Client: My target is MhqR, an HTH-type transcriptional regulator from Bacillota. The site is a mostly helical surface that mixes charged and hydrophobic side chains, and the binder is an antibody Fv.

Target sequence: MAENLSLKAFVVLMKSSKTIQERVKQDIQSYGMKTSEFAILETLFHKGRQTVRQISEAVLINTGSITYVIDKLETKGLLEREHCKEDRRVVYIQITNKGTELMQEIFPKHQQVIEDLFEGVSKEDMRVVIETLKKVGLKA

Starting design: VH: QVQLVQSGAEVKKPGASVKVSCKAFGYTFTDHWIHWVRQAPGQGLEWVGWISPRFDLLNYAQKFQGRVTMTRDTSISTAYMELSRLRSDDTAVYYCARRDKKPIALDIWGQGTMVTVSS VL: DIQMTQSPSSVSASVGDRVTIACRASESIYSYLNWYQQRPGKAPQLLIYAASKLHSGVPSRFSGSGSGTDFTLTINSLQPEDFATYYCQQNLVGPMTFGGGTKLEIK

Co-folded model of the target and the binder:
Amino acid sequence: MAENLSLKAFVVLMKSSKTIQERVKQDIQSYGMKTSEFAILETLFHKGRQTVRQISEAVLINTGSITYVIDKLETKGLLEREHCKEDRRVVYIQITNKGTELMQEIFPKHQQVIEDLFEGVSKEDMRVVIETLKKVGLKA
Amino acid sequence: QVQLVQSGAEVKKPGASVKVSCKAFGYTFTDHWIHWVRQAPGQGLEWVGWISPRFDLLNYAQKFQGRVTMTRDTSISTAYMELSRLRSDDTAVYYCARRDKKPIALDIWGQGTMVTVSS
Amino acid sequence: DIQMTQSPSSVSASVGDRVTIACRASESIYSYLNWYQQRPGKAPQLLIYAASKLHSGVPSRFSGSGSGTDFTLTINSLQPEDFATYYCQQNLVGPMTFGGGTKLEIK
């Protein structure tokens, strides 16, 4: 029997990705949020104010869906719209003080959950995984 | 003295609704999430859901989706749980509990509210 | 949902005994585990958080250990006031889930 490492690596990658994504989704849901809501707030929390297009590119949500999520978060007072002073056609989205307080409360546990997923994996092995997946992903 | 004080016992018929209150004393109500946990006679603890008073965020156990509503009134430091379309198997003691900021644990519990559903 | 399984469901012991209660999670919860004590007719009270840390005011005869899926609550030198039911609870993800409880009866 011949071992096909490419097929094995593909299957392992897809299964592990599914498992990790489910655990991350469960963590986000424990904060009363949908994954799309958290992704938008996380982007604004770390990168500062963004246009709708910049957010859509960062969280891989199509424009129609992202506007609905932004509206819901704005209604909750977690983010707000701001027109660009130099060009009033440009609208920025930014996190509010209330949104920042929420992210400061929940993000440390979220980060710890991500770190816990890699428990028992050496830093050297993590670097190899990162570099290997970059070679595969950038070629594709 | 940090405490949660709940409304009194209720007797209801099947199909009715009940609304249990939970008033916070001795701490800043909006700084902590409020969980609801129930316990049927002779049974274990069952999580119903939680509300974040500051952020008005909610999470309900799937079993109660569509029948439970959790609200709060921050002006009087009070959380509420309303359960509708009551059945006899909803007979239980309903507890509210405060979640500590760190660690994530239910560190203060109300005295419990007995809800009896009988025809 | 992460299921929590406690054993035994009940135990009888004498004052001064060492009692051990087990809790198993259906998947790893790392150290995101709490223990509660519920005396008859009373609300539960927090005993241990983060698997092993004693809540304020809890006697040192209580200890918790474990990580991952297997956890243990130990009571050293059992006292009459320890007659209660003990629950483990995971707080890694929602929905929060409790073990079925272990009733400790003092002879």

Consultant: The structures and outcomes here all come from a structural model, so they are plausible predictions that no measurement has confirmed. H: and L: mark the binder's heavy and light chains, and target residues have no prefix. Numbering runs sequentially along each chain, without an antibody scheme. Each round is compared with the working design, meaning the best so far.

Client: What does L:Y30D do in CDR-L1?

Consultant: Predicted binding is much weaker. L:Y30 rests against the target's D116, and with aspartate there the Fv has no reliable placement. The likely problem is that the edit removes a broad ring and puts one negative charge beside another.

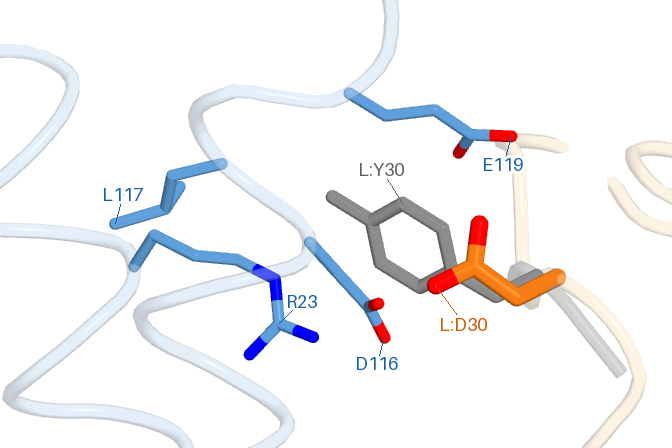
L:Y30D near R23, D116, L117 and E119, with the old side chain gray, the new one orange and target residues blue. Throughout, dashed lines are the polar contacts of just the one model drawn; the text follows the consensus of the predictions, so the two can differ.

Client: And L:E27Y, in the same loop?

Consultant: Computed binding holds steady. The glutamate forms a salt bridge with R23, while the tyrosine lies against that arginine. One kind of contact seems to substitute for the other, and the working design keeps L:E27.

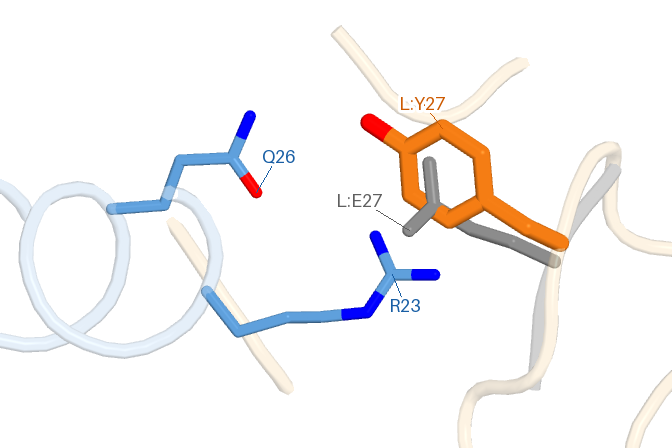
L:E27Y beside the target's R23 and Q26.

Client: Suppose H:F55L is paired with L:Y30T.

Consultant: Computed binding goes down sharply. H:F55 in CDR-H2 sits against K98, E101 and L102, and L:Y30 covers D116. The variant has no trustworthy pose. Both edits trade a ring for something smaller, which may leave too little packing, but their effects can't be separated.

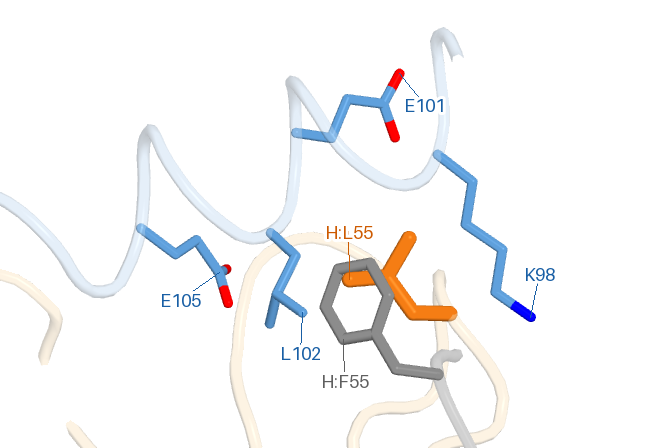
H:F55L with the target's K98, E101, L102 and E105.

Client: How about H:R54F with H:L58D, both in CDR-H2?

Consultant: The pair makes predicted binding far weaker. H:R54 has a salt bridge to E101, whereas H:L58 only grazes G32. Phenylalanine cannot pair with a charge, which is a plausible cause, though the variant's placement is uncertain and the aspartate may contribute too.

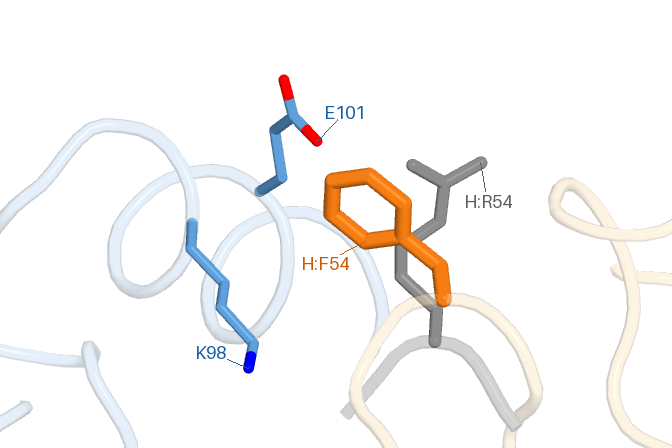
H:R54F near the target's K98 and E101.

Client: What happens with H:F55Y and H:R99Y together?

Consultant: There is a large drop in computed binding, and no dependable pose. One edit adds a hydroxyl to the ring touching K98, E101 and L102. The other removes the CDR-H3 charge that pairs with E105. Either or both could be responsible.

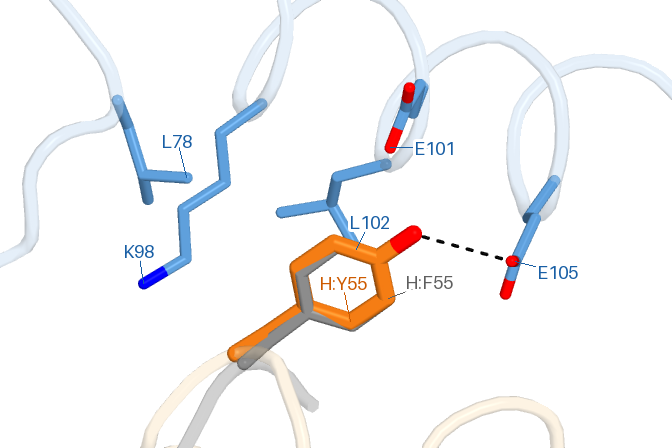
H:F55Y among the target's L78, K98, E101, L102 and E105.

Client: What about H:L57W alone?

Consultant: Predicted binding is much weaker. This CDR-H2 leucine makes a hydrophobic contact with L102. Tryptophan is hydrophobic too, so its bulk or shape may be the trouble, although there is no settled pose in which to check. The starting sequence remains the working design.

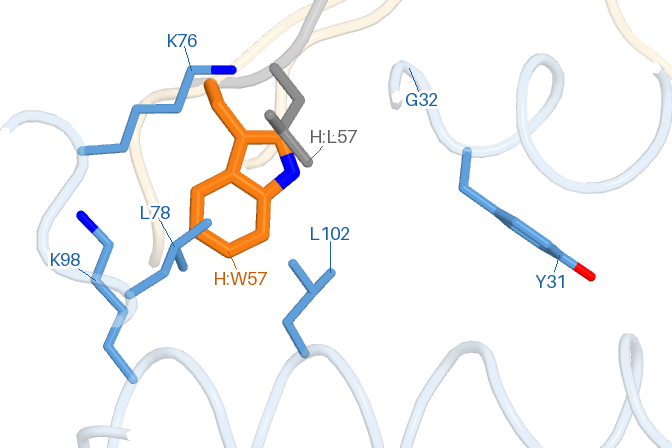
H:L57W with target residues including Y31, G32, K76 and L102.

Client: In CDR-L3, what does L:G94V do?

Consultant: Predicted binding is stronger. Glycine, having no side chain, hardly reaches S30, while valine fits against it. The small branched group probably fills spare room at the helix surface. L:G94V joins the working design.

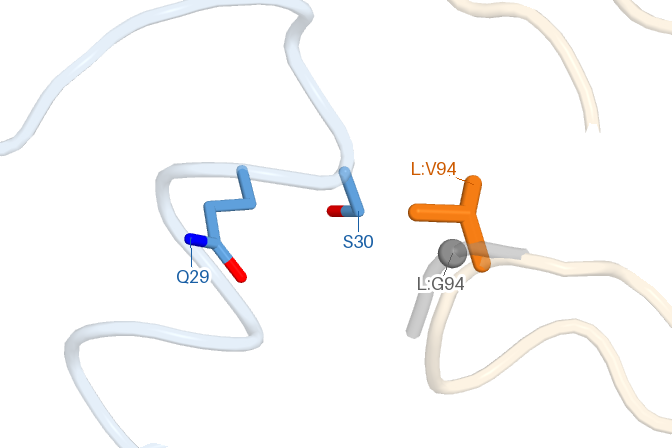
L:G94V next to the target's Q29 and S30.

Client: On that background, how does H:R54Q fare?

Consultant: Computed binding goes down. In the working design, H:R54 makes a backbone hydrogen bond with K98 as well as its salt bridge to E101. Glutamine offers only a hydrogen bond to E101. A neutral partner appears to suit that carboxylate less well, so arginine stays.

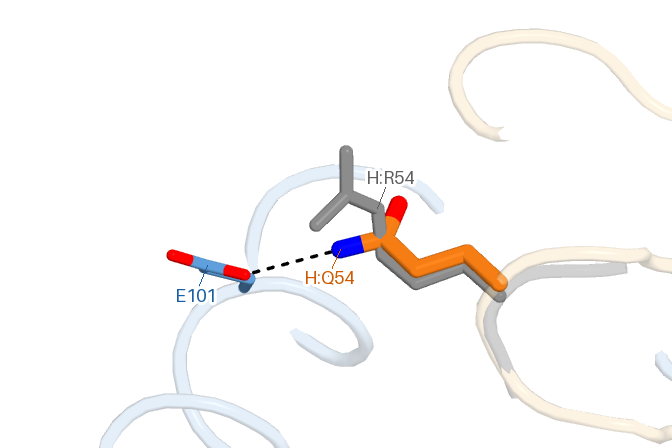
H:R54Q beside the target's E101.

Client: And L:Y32W in CDR-L1?

Consultant: Computed binding goes up. The tyrosine leans on K109 and hydrogen-bonds to D116. Tryptophan does both and also reaches Q112 and V113. The salt bridges from H:R99 to E105 and from L:E27 to R23 disappear, but the wider coverage of the helix apparently outweighs that. This edit is carried forward.

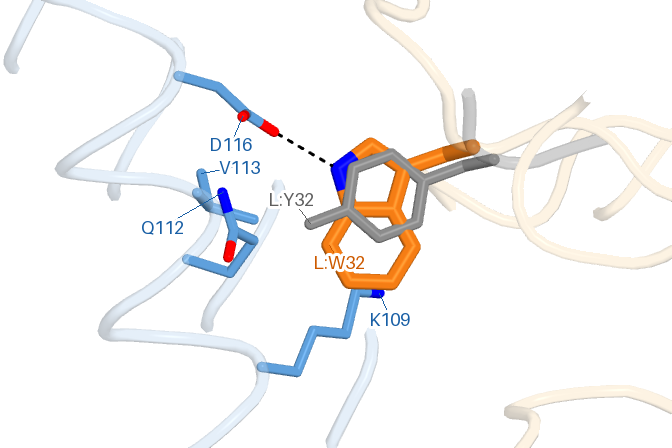
L:Y32W with the target's K109, Q112, V113 and D116.

Client: What comes of combining H:W33K and L:V94Y?

Consultant: Far weaker predicted binding, with no convincing placement. H:W33 in CDR-H1 lies against Y31 and I106 and hydrogen-bonds to E105, while L:V94 meets S30. Lysine would bring a charge to a largely hydrophobic patch, and tyrosine may overfill the valine's space. This round can't tell which matters more.

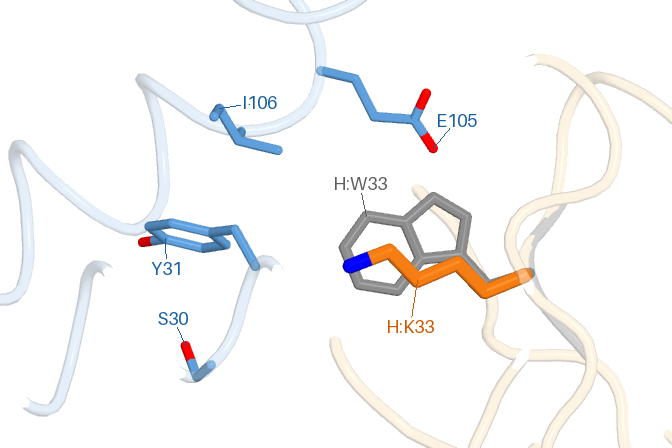
H:W33K near the target's S30, Y31, E105 and I106, with the variant laid onto the earlier design's pose.

Client: What if the edit is L:W32Q?

Consultant: Computed binding goes down a long way. Glutamine merely brushes K109, V113 and D116, giving up the tryptophan's packing and hydrogen bond. The L:E27 salt bridge to R23 returns without making up the loss. Together with the tyrosine comparison, this suggests that aromatic surface is what counts here.

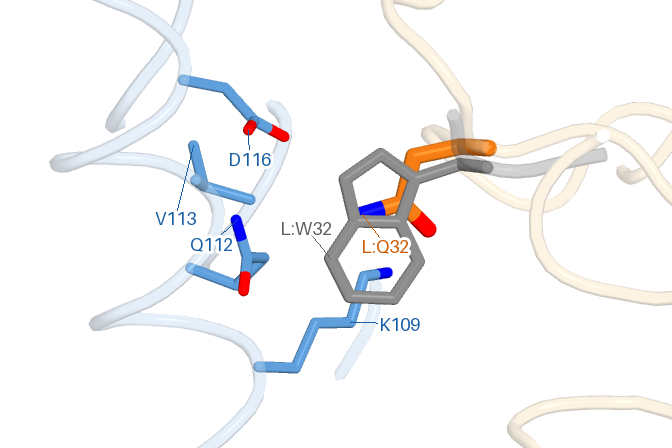
L:W32Q alongside the target's K109, Q112, V113 and D116.

Client: How do L:Y30H and L:L92R do as a pair?

Consultant: They leave predicted binding much weaker and the pose unresolved. L:Y30 covers D116, and L:L92 in CDR-L3 touches R23 while its backbone hydrogen-bonds to K109. An arginine near those two positive residues could be repelled, and histidine offers a smaller ring than tyrosine, but neither effect is isolated.

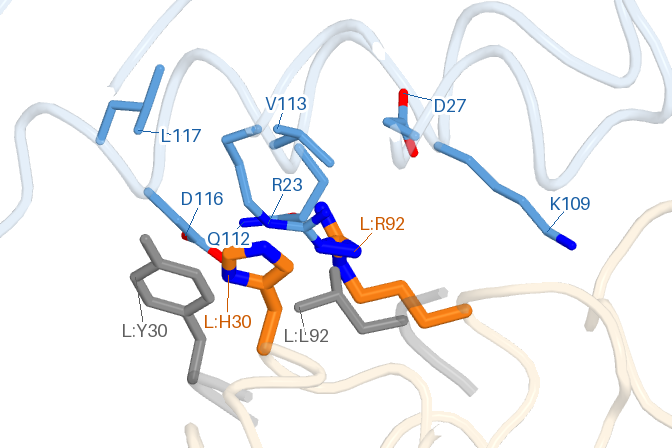
L:L92R and L:Y30H with target residues including R23, D27, K109 and D116.

Client: Back in CDR-H2, what about H:L58F?

Consultant: Predicted binding is essentially unchanged. Leucine and phenylalanine both just skim G32, so the ring seems to find nothing more to hold. H:W33 loses its contact with I106 at no evident cost. The working design keeps the leucine.

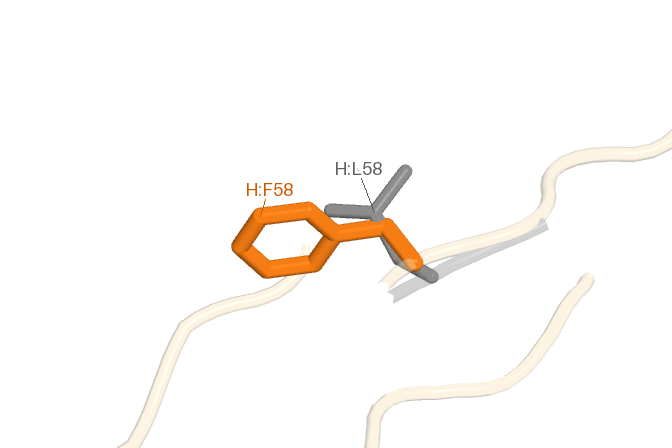
H:L58F, with no target residue close enough to be drawn.

Client: And L:W32K together with L:L92H?

Consultant: Computed binding goes down steeply, and the Fv cannot be placed with confidence. Lysine removes the ring spanning K109, Q112 and V113 and brings a like charge toward K109. That fits the loss with L:W32Q, although histidine may also disturb the leucine's contact with R23.

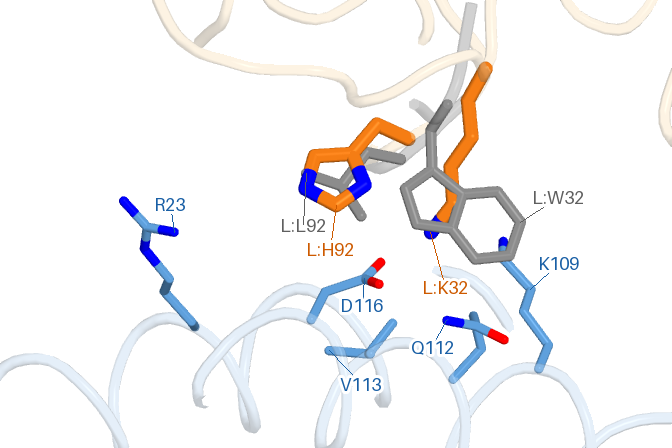
L:W32K and L:L92H near the target's R23, K109, Q112, V113 and D116.

Client: What does H:R99Q do in CDR-H3?

Consultant: Computed binding stays about level. In this working design the arginine has only a glancing contact with E105, so there may be little to lose when glutamine makes no lasting contact. H:W33 loses its hold on E105 and I106, while L:E27 regains its salt bridge to R23. The edit is not kept.

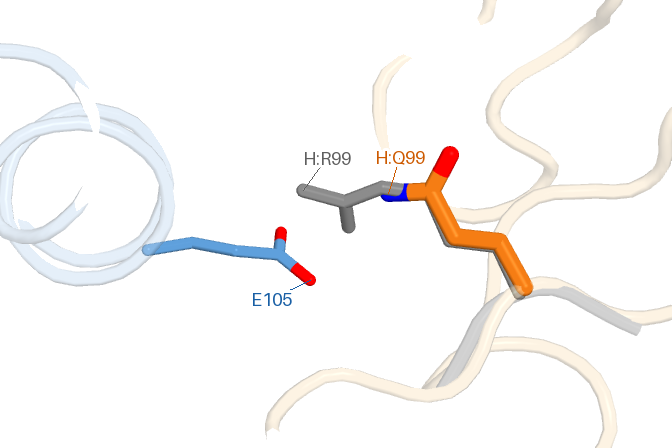
H:R99Q near the target's E105.

Client: In the same loop, how about H:P103K with H:I104W?

Consultant: Predicted binding comes out stronger. H:I104 touches only K109, whereas tryptophan spans Y31, I106 and K109. Neither proline nor lysine at H:103 makes a stable target contact. The H:R99 salt bridge to E105 returns, and L:N91 loses its backbone hydrogen bond to K109. Broader packing is the obvious candidate, but removing a proline could also reshape the loop, so the credit belongs to the pair. Both enter the working design.

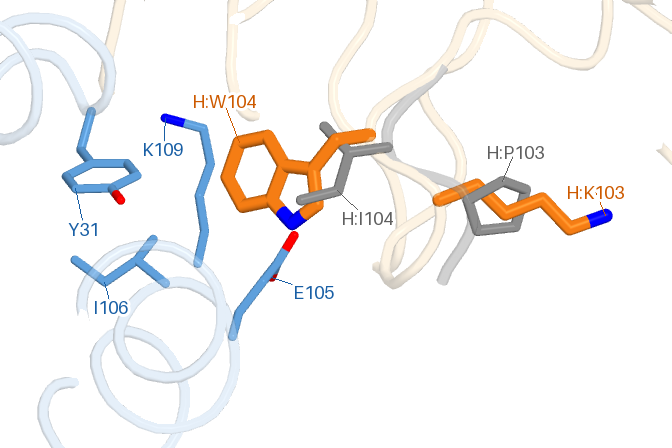
H:I104W and H:P103K with the target's Y31, E105, I106 and K109.

Client: What happens with H:L57K and H:N59S in CDR-H2?

Consultant: Computed binding goes down heavily. Lysine swaps the leucine's contact with L102 for a hydrogen bond to the G32 backbone, and ends up near the positive K76. Serine loses the asparagine's hydrogen bond to the Q29 backbone. Packing of H:W33 against I106 and of H:K101 against E105 goes as well. Repulsion and lost contacts probably combine, and neither edit is kept.

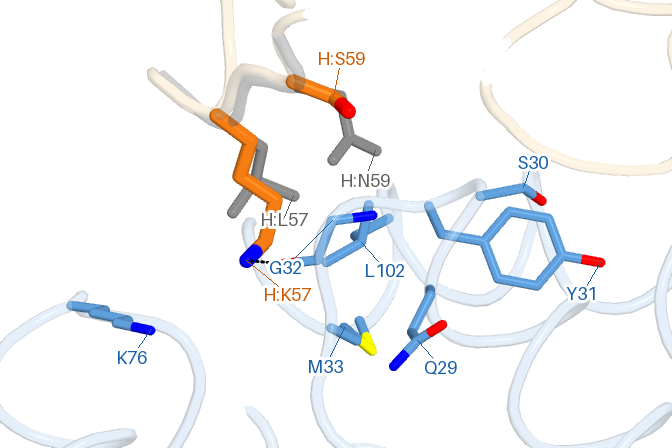
H:L57K and H:N59S with target residues including Q29, G32, K76 and L102.

Client: Which design ranks highest overall?

Consultant: The one carrying L:G94V, L:Y32W, H:P103K and H:I104W. Its predicted binding is much stronger than the starting design's, and its interface is modelled with confidence.

Final design: VH: QVQLVQSGAEVKKPGASVKVSCKAFGYTFTDHWIHWVRQAPGQGLEWVGWISPRFDLLNYAQKFQGRVTMTRDTSISTAYMELSRLRSDDTAVYYCARRDKKKWALDIWGQGTMVTVSS VL: DIQMTQSPSSVSASVGDRVTIACRASESIYSWLNWYQQRPGKAPQLLIYAASKLHSGVPSRFSGSGSGTDFTLTINSLQPEDFATYYCQQNLVVPMTFGGGTKLEIK

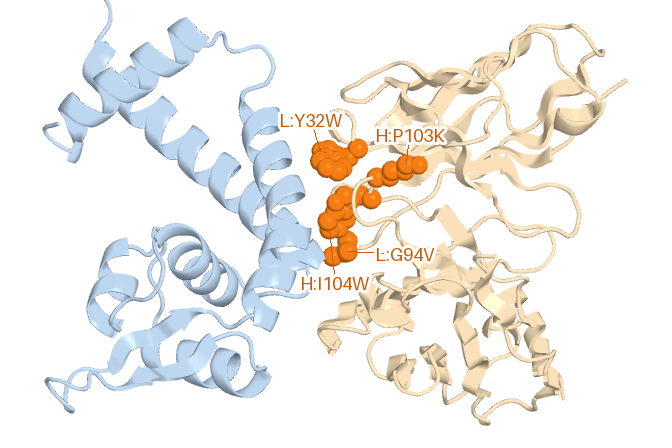
The whole final complex, with the target pale blue, the binder pale orange and side chains that differ from the start as orange spheres.

Client: So what does this target want from a binder?

Consultant: The predictions favor broad aromatic side chains lying against its helices. Tryptophan at L:32 is the clearest case, covering K109, Q112 and V113 and hydrogen-bonding to D116. H:W104, favored in combination with H:K103, shares the Y31 and I106 patch with H:W33. L:Y30 against D116 and H:F55 against K98, E101 and L102 look worth keeping, though the evidence for H:F55 and H:W33 comes only from paired edits. H:W50 on Y31 and G32 and L:V93 on Q26 also belong to the interface, but are untested.

Elsewhere the predictions favor modest hydrophobic groups, with valine at L:94 against S30 and leucine at H:57 against L102. Among the polar contacts, E101 prefers arginine to glutamine at H:54, and H:N59 reaches the Q29 backbone. L:E27, H:L58 and H:R99 each tolerate a substitution, H:R99 in a design where its salt bridge is already absent.

Avoid trading the contacting rings for small or charged side chains, or putting tryptophan at H:57. Be wary, too, of like charges, whether an acid beside D116 or a base near K76, R23 or K109, since those variants all have much weaker predicted binding.